# Mutating a minibinder against a cupin-superfamily protein

## The starting design

The starting design is a helical minibinder of 63 residues that lies against strands and loops of its target and against a short helical stretch. The target is an oxalate decarboxylase/phosphoglucose isomerase-like protein of the cupin superfamily, from Microbacteriaceae.

Target sequence: MTTIRIFDEIEVLDRGGAVKTWPLITTETSGGENDLATGISVYPVGAGAPLHSHNCDEQVLILEGEGFVEVHEAGKDVADGILRRQLVKDDTAYVKADVFHRYQNTGDTPMRILWIYPQAYVTRTFGDTGKTVEHLTAEDAMGGR

Starting binder sequence: QDFPFVDKAWLAFIFRALAEEARERGEDPEESVMDFAEEKFTPAELEYVRSLRESGELARIIQ

Backbone model:
Amino acid sequence: MTTIRIFDEIEVLDRGGAVKTWPLITTETSGGENDLATGISVYPVGAGAPLHSHNCDEQVLILEGEGFVEVHEAGKDVADGILRRQLVKDDTAYVKADVFHRYQNTGDTPMRILWIYPQAYVTRTFGDTGKTVEHLTAEDAMGGR
Amino acid sequence: QDFPFVDKAWLAFIFRALAEEARERGEDPEESVMDFAEEKFTPAELEYVRSLRESGELARIIQ
């Protein structure tokens, strides 16, 4: 019932890109009884995520460093529909299901984020290809970069 | 390449979209990309797009 994770015991998940991910609460770690999926990702200097959306809402909290969240408003031209907001430690972004977004480190030190999904089964749909994959699987290699 | 942490594929998509939108409005596509970059891009992204303009590669991307 209770799942406890000691961070120093968690093996980093290499997803084929610059961003490193530590799964905290997942189907694998909770025996499929988790109502949330959570993890920590670290973005090296200059690193960003590919444009993507999820089948559920996402909350991201900045634990360390700084970066922007970029959100693409559905139905608008790129020139008018892109919102970027700079975030620093303790700031949060809540992005709705199906909304395309990305995070980008804008600082000169690593950016560390906590991500939270309100369900166990999470997908990523990549904005450039339209491909949908299950989050944290081999197919989720940062959109093939 | 001097820009290992810039998402070049995403930027190329954005450049082409901005250029196409600018043409539909009767505006200069390259200037529209640069105006957007000055307002929205990180310093690293801005440096990258400036290098593409200087080399002529930006014009080829947004053609």

All structures and binding outcomes here are computed predictions, and none has been measured experimentally.

The binder's first helix supplies much of the interface. Its W10 lies against target L51, E70 and R102 and hydrogen-bonds to E70. Binder I14, A17 and L18 gather around target V78, while binder E21 hydrogen-bonds to the backbone of target V78 and A79, despite the nearby negative charge of target D77.

In the second helix, F36 rests against target A79 and I82, and in the third, E45 forms a salt bridge with target R84. Binder loop residues F5 and T42 meet target V45 and F68, respectively.

Each round mutates the reference, meaning the best binder so far, and is judged against it.

## Round 1: F5Y+E21Y

F5Y+E21Y is computed to be unfavorable. The variant cannot be placed reliably on the target, so its contacts are unknown. Losing the E21 hydrogen bonds to the target backbone is a plausible cause, but the added hydroxyl at position 5 may also matter.

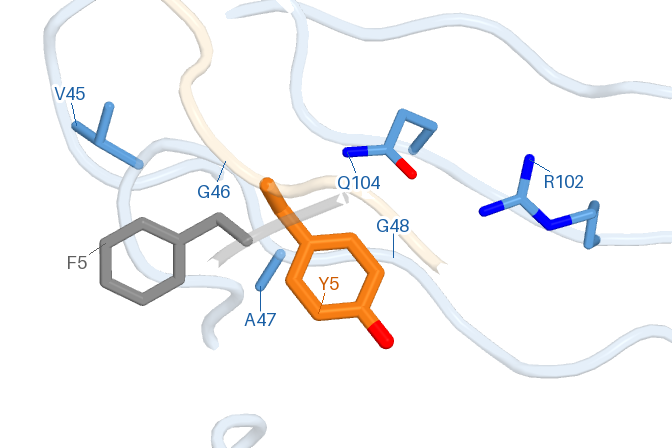
F5Y overlaid on the earlier pose near target V45 and G46, with the old side chain gray, the new one orange and target residues blue. Dashes in these pictures mark polar contacts in a single prediction; only those that persist from model to model count as bonds in the text.

## Round 2: F5Y+E21Q+F36I+T42V

The combination F5Y+E21Q+F36I+T42V is also computed to be unfavorable, and no dependable binding mode emerges. Each mutation looks conservative, but together they alter the side chains facing target V45, V78, I82 and F68. None can be blamed individually.

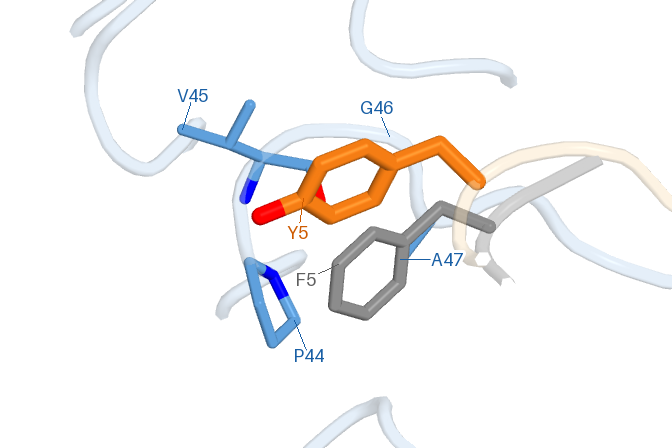
F5Y superimposed on the earlier pose, beside target P44, V45, G46 and A47.

## Round 3: F36R

For F36R, the computed effect is unfavorable, and the binder's placement becomes uncertain. Phenylalanine covers the nonpolar side chains of target A79 and I82, a surface that probably suits a flexible, charged arginine poorly.

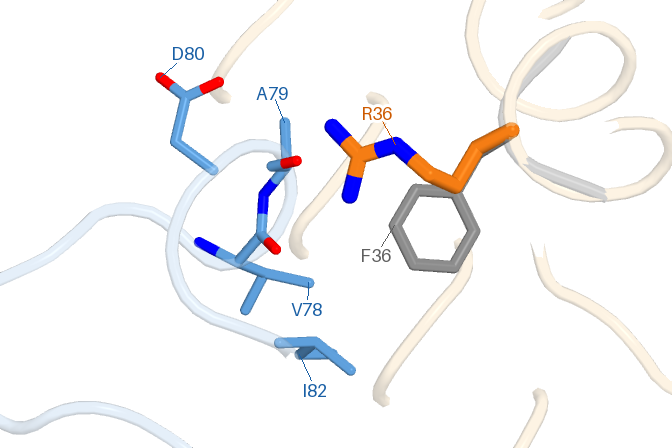
F36R laid onto the earlier pose, with target V78, A79, D80 and I82.

## Round 4: R25L

R25L is computed to be unfavorable. In the first helix, R25 only grazes target D77 and A79, yet the leucine variant has no trustworthy pose. The positive charge may help offset the closeness of binder E21 to target D77.

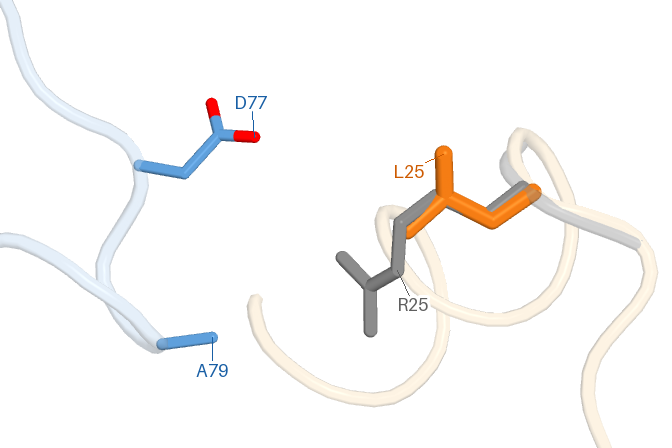
R25L overlaid on the earlier pose, near target D77 and A79.

## Round 5: W10Y

W10Y is computed to be strongly favorable and becomes the reference. Tyrosine gives up contact with target L51 but stays against E70 and R102, and it hydrogen-bonds to target H72 as well as E70.

The ring NH of tryptophan can only donate a hydrogen bond, whereas a tyrosine hydroxyl can both donate and accept. That versatility likely suits this polar patch on the target's strands.

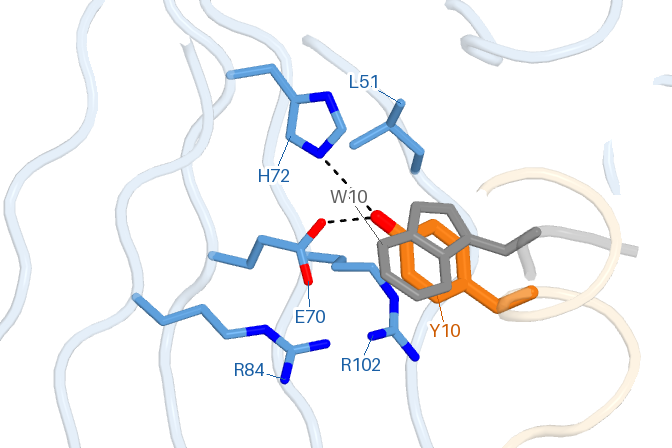
W10Y among target L51, E70, H72, R84 and R102.

## Round 6: F36Y

Adding a hydroxyl through F36Y is computed to be unfavorable. The ring keeps its contact with target A79 but loses I82. Other interactions of the current reference disappear too: the salt bridge from binder R25 to target D77, and the hydrogen bond from binder K40 to the backbone of target I82. As with arginine, a polar group seems a poor match for this nonpolar spot.

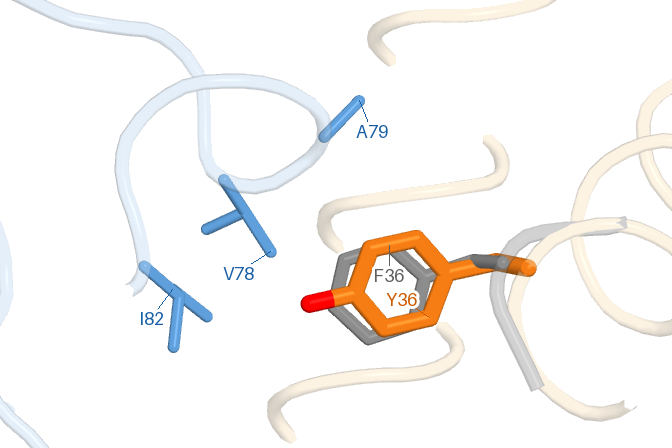
F36Y beside target V78, A79 and I82.

## Round 7: F13L+E45Y

The computed result for F13L+E45Y is strongly unfavorable, with no reliable pose. In the reference, F13 of the first helix lies against target L51 and D128, and binder E45 pairs with target R84. The variant removes both that ring and that charge, and either loss could be responsible.

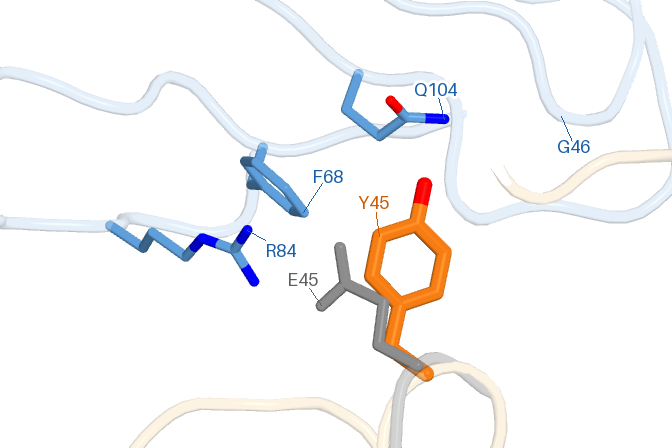
E45Y superimposed on the earlier pose, near target F68, R84 and Q104.

## Round 8: Y10H

Y10H is computed to be unfavorable. Histidine hydrogen-bonds to target E70 and touches L51 and R102, but the bond to target H72 is gone, perhaps because the side chain is shorter. Elsewhere, binder F5 gains contact with target G46, while binder F13 loses target D128.

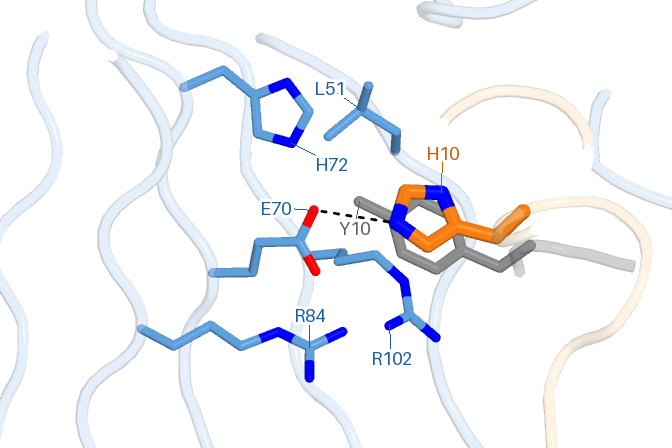
Y10H with target L51, E70, H72 and R102.

## Round 9: E21V

On its own, E21V is computed to be strongly unfavorable, and the binder has no well-defined position. Removing a negative charge beside target D77 might seem helpful, but valine's side chain cannot hydrogen-bond to the backbone of target V78 and A79. Those bonds appear to outweigh any repulsion.

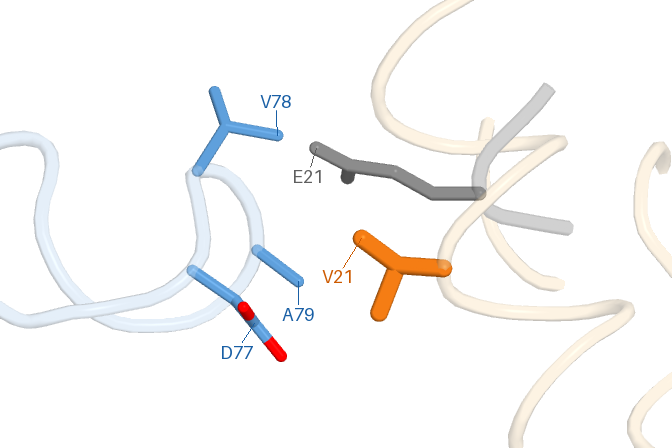
E21V next to target D77, V78 and A79.

## Round 10: Y10W+F13L+F36Y+E38A

Together, Y10W+F13L+F36Y+E38A is computed to be strongly unfavorable and yields no credible pose. It undoes the tyrosine that reaches target H72 and repeats F36Y, both likely costs given the single mutations. The shares of F13L and of E38A, at a second-helix position without steady target contact, cannot be separated.

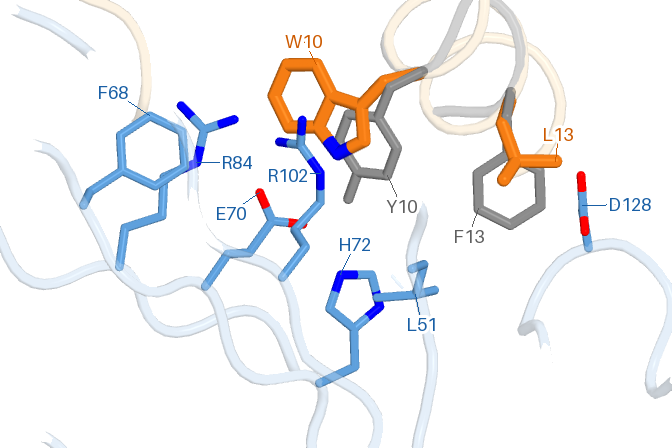
Y10W and F13L laid onto the earlier pose, near target L51, E70, H72, R102 and D128.

## Round 11: K40E

The charge reversal K40E is computed to be strongly unfavorable. From the second helix, lysine hydrogen-bonds to the backbone of target I82, whereas glutamate merely brushes I82 and R84. A carboxylate cannot donate a hydrogen bond to a backbone carbonyl, which may explain part of the cost, and no salt bridge to target R84 forms in exchange.

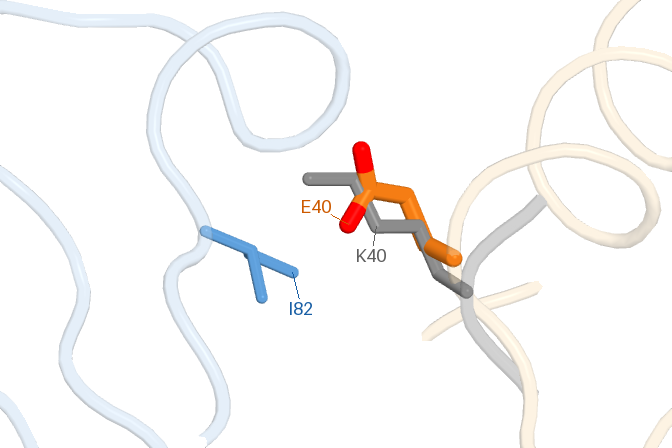
K40E beside target I82.

## Round 12: F13Y+I14L

F13Y+I14L is computed to be favorable, and both mutations are carried forward. Y13 keeps the ring's contacts with target L51 and D128. L14 only skims target V78 and I82, where isoleucine sits firmly against V78, and binder A17 also eases away from that valine.

Meanwhile, binder D7 gains a hydrogen bond to the backbone of target G48. A small shift of the binder may underlie the gain, but neither mutation can take sole credit.

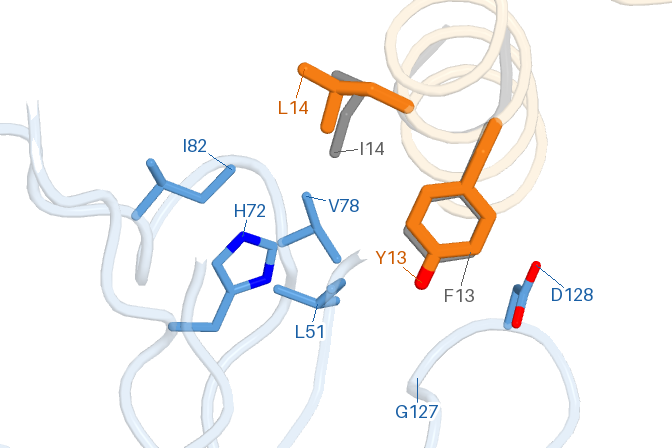
F13Y and I14L with target L51, V78, I82 and D128.

## Round 13: Y10H

Repeated on the new reference, Y10H is again computed to be unfavorable. Histidine retains target E70 and R102 but misses H72. Binder A17 regains target V78, while binder D7 loses its bond to target G48. Both histidine variants lack the bond to target H72, which supports the inference that it underlies tyrosine's advantage.

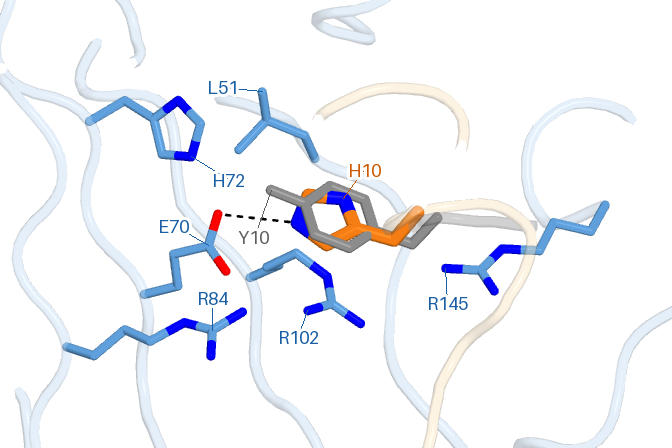
Y10H among target L51, E70, H72, R84 and R102.

## Round 14: F5R+E24R

F5R+E24R is computed to be about neutral, so the reference stays. In that reference F5 touches target V45 and D108, and arginine exchanges these contacts for a salt bridge with D108, possibly an even trade. Position 24, in the first helix, makes no lasting target contact with either side chain.

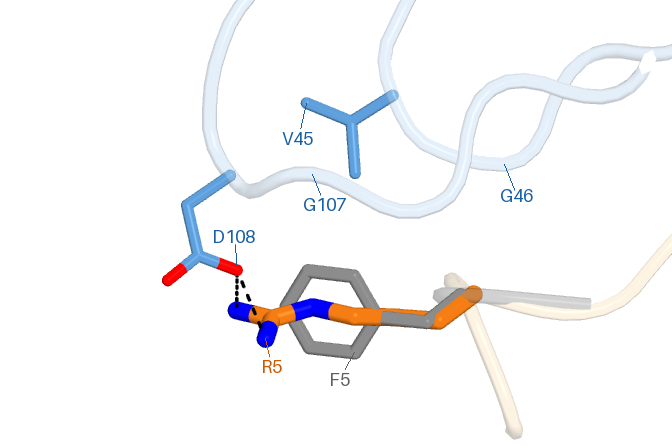
F5R near target V45, G46, G107 and D108.

## Round 15: F5R+A17I+F41L+V49A

The computed effect of F5R+A17I+F41L+V49A is favorable, and this variant becomes the reference. R5 both lies against target D108 and forms a salt bridge with it. I17 settles onto target V78, which alanine hardly reaches. Binder loop position 41 still only grazes target R84, and position 49 in the third helix has no steady target contact before or after.

Fuller nonpolar contact with target V78 is a reasonable explanation, although A17I is not tested alone. Binder K40 loses its bond to target I82 despite the overall gain, so that bond may not fully explain the cost of K40E.

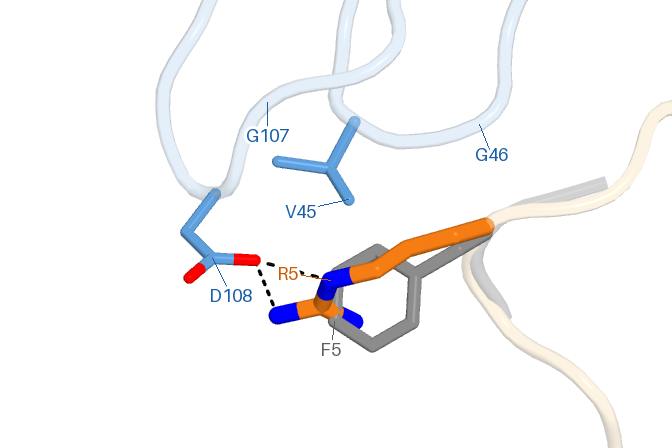
F5R with target V45, G46, G107 and D108.

## Round 16: L14Y+E21D+L41Y+T42V

L14Y+E21D+L41Y+T42V is computed to be strongly unfavorable, leaving the pose unresolved. Aspartate keeps the charge of E21 but may be too short to reach the backbone of target V78 and A79. The bulkier tyrosines, or the loss of threonine's hydroxyl near target F68, could also contribute.

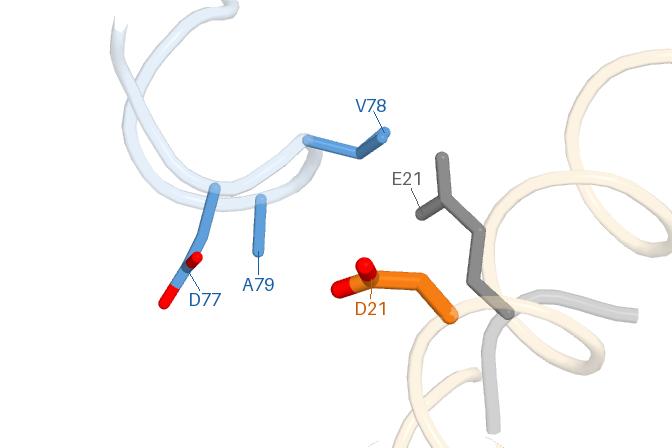
E21D beside target D77, V78 and A79.

## Round 17: E24R

E24R alone makes essentially no computed difference and is not kept. Neither side chain engages the target steadily. This suggests that F5R was also close to neutral in round 14, although the reference has since changed.

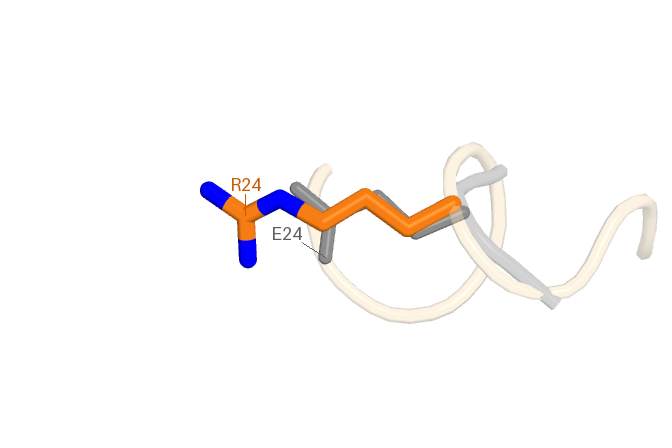
E24R, with no target residue close enough to be drawn.

## Round 18: R16K

R16K is computed to be roughly neutral, leaving the reference unchanged. It preserves a positive charge at a first-helix position where neither residue holds a contact with the target.

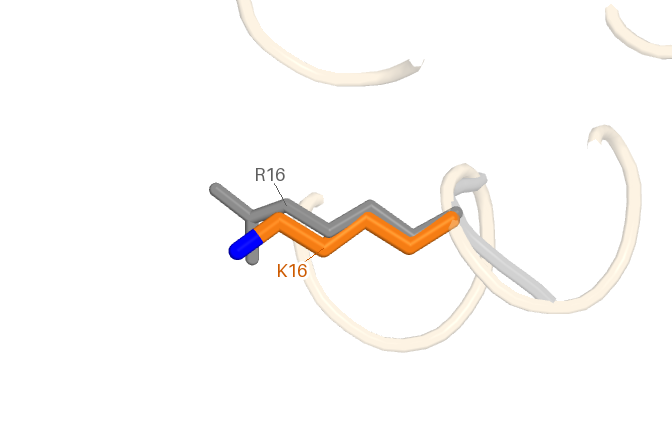
R16K, with no target residue within drawing distance.

## The final design

The best design is the one from round 15, carrying F5R+W10Y+F13Y+I14L+A17I+F41L+V49A. It is computed to be far more favorable than the start, and its interface is predicted with confidence.

Final binder sequence: QDFPRVDKAYLAYLFRILAEEARERGEDPEESVMDFAEEKLTPAELEYARSLRESGELARIIQ

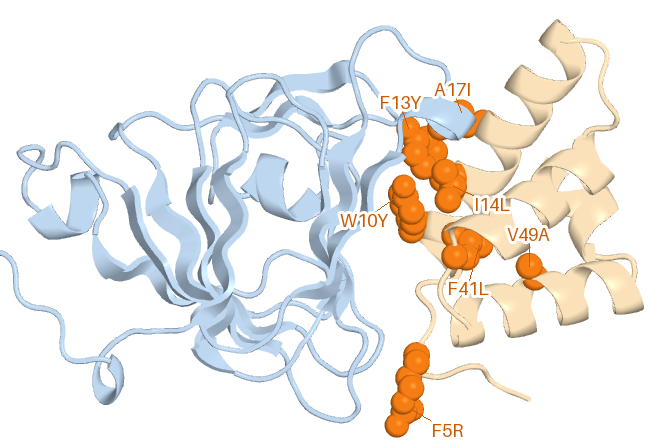
The whole final complex, with the target pale blue, the binder pale orange and side chains that differ from the start as orange spheres.

## What this target wants from a binder

The predictions most clearly favor tyrosine at binder position 10, where it hydrogen-bonds to target E70 and H72. They also favor keeping glutamate at 21 for the backbone of target V78 and A79, and phenylalanine at 36 for target A79 and I82. Nonpolar binder I17 and L18 cover target V78, and the ring of binder Y13 meets target L51 and D128, though their separate contributions are untested.

Around these, the modelled interface pairs opposite charges: binder R5 with target D108, binder D7 with target R102, binder R25 with target D77, and binder E45 with target R84. Binder D7 also bonds to the backbone of target G48, and binder T42 rests against target F68.

On the binder, the predictions argue against tryptophan or histidine at 10, valine at 21, leucine at 25, arginine or tyrosine at 36, and glutamate in place of lysine at 40. The mutations tried at 16 and 24, which have no steady target contact, leave predicted binding about the same.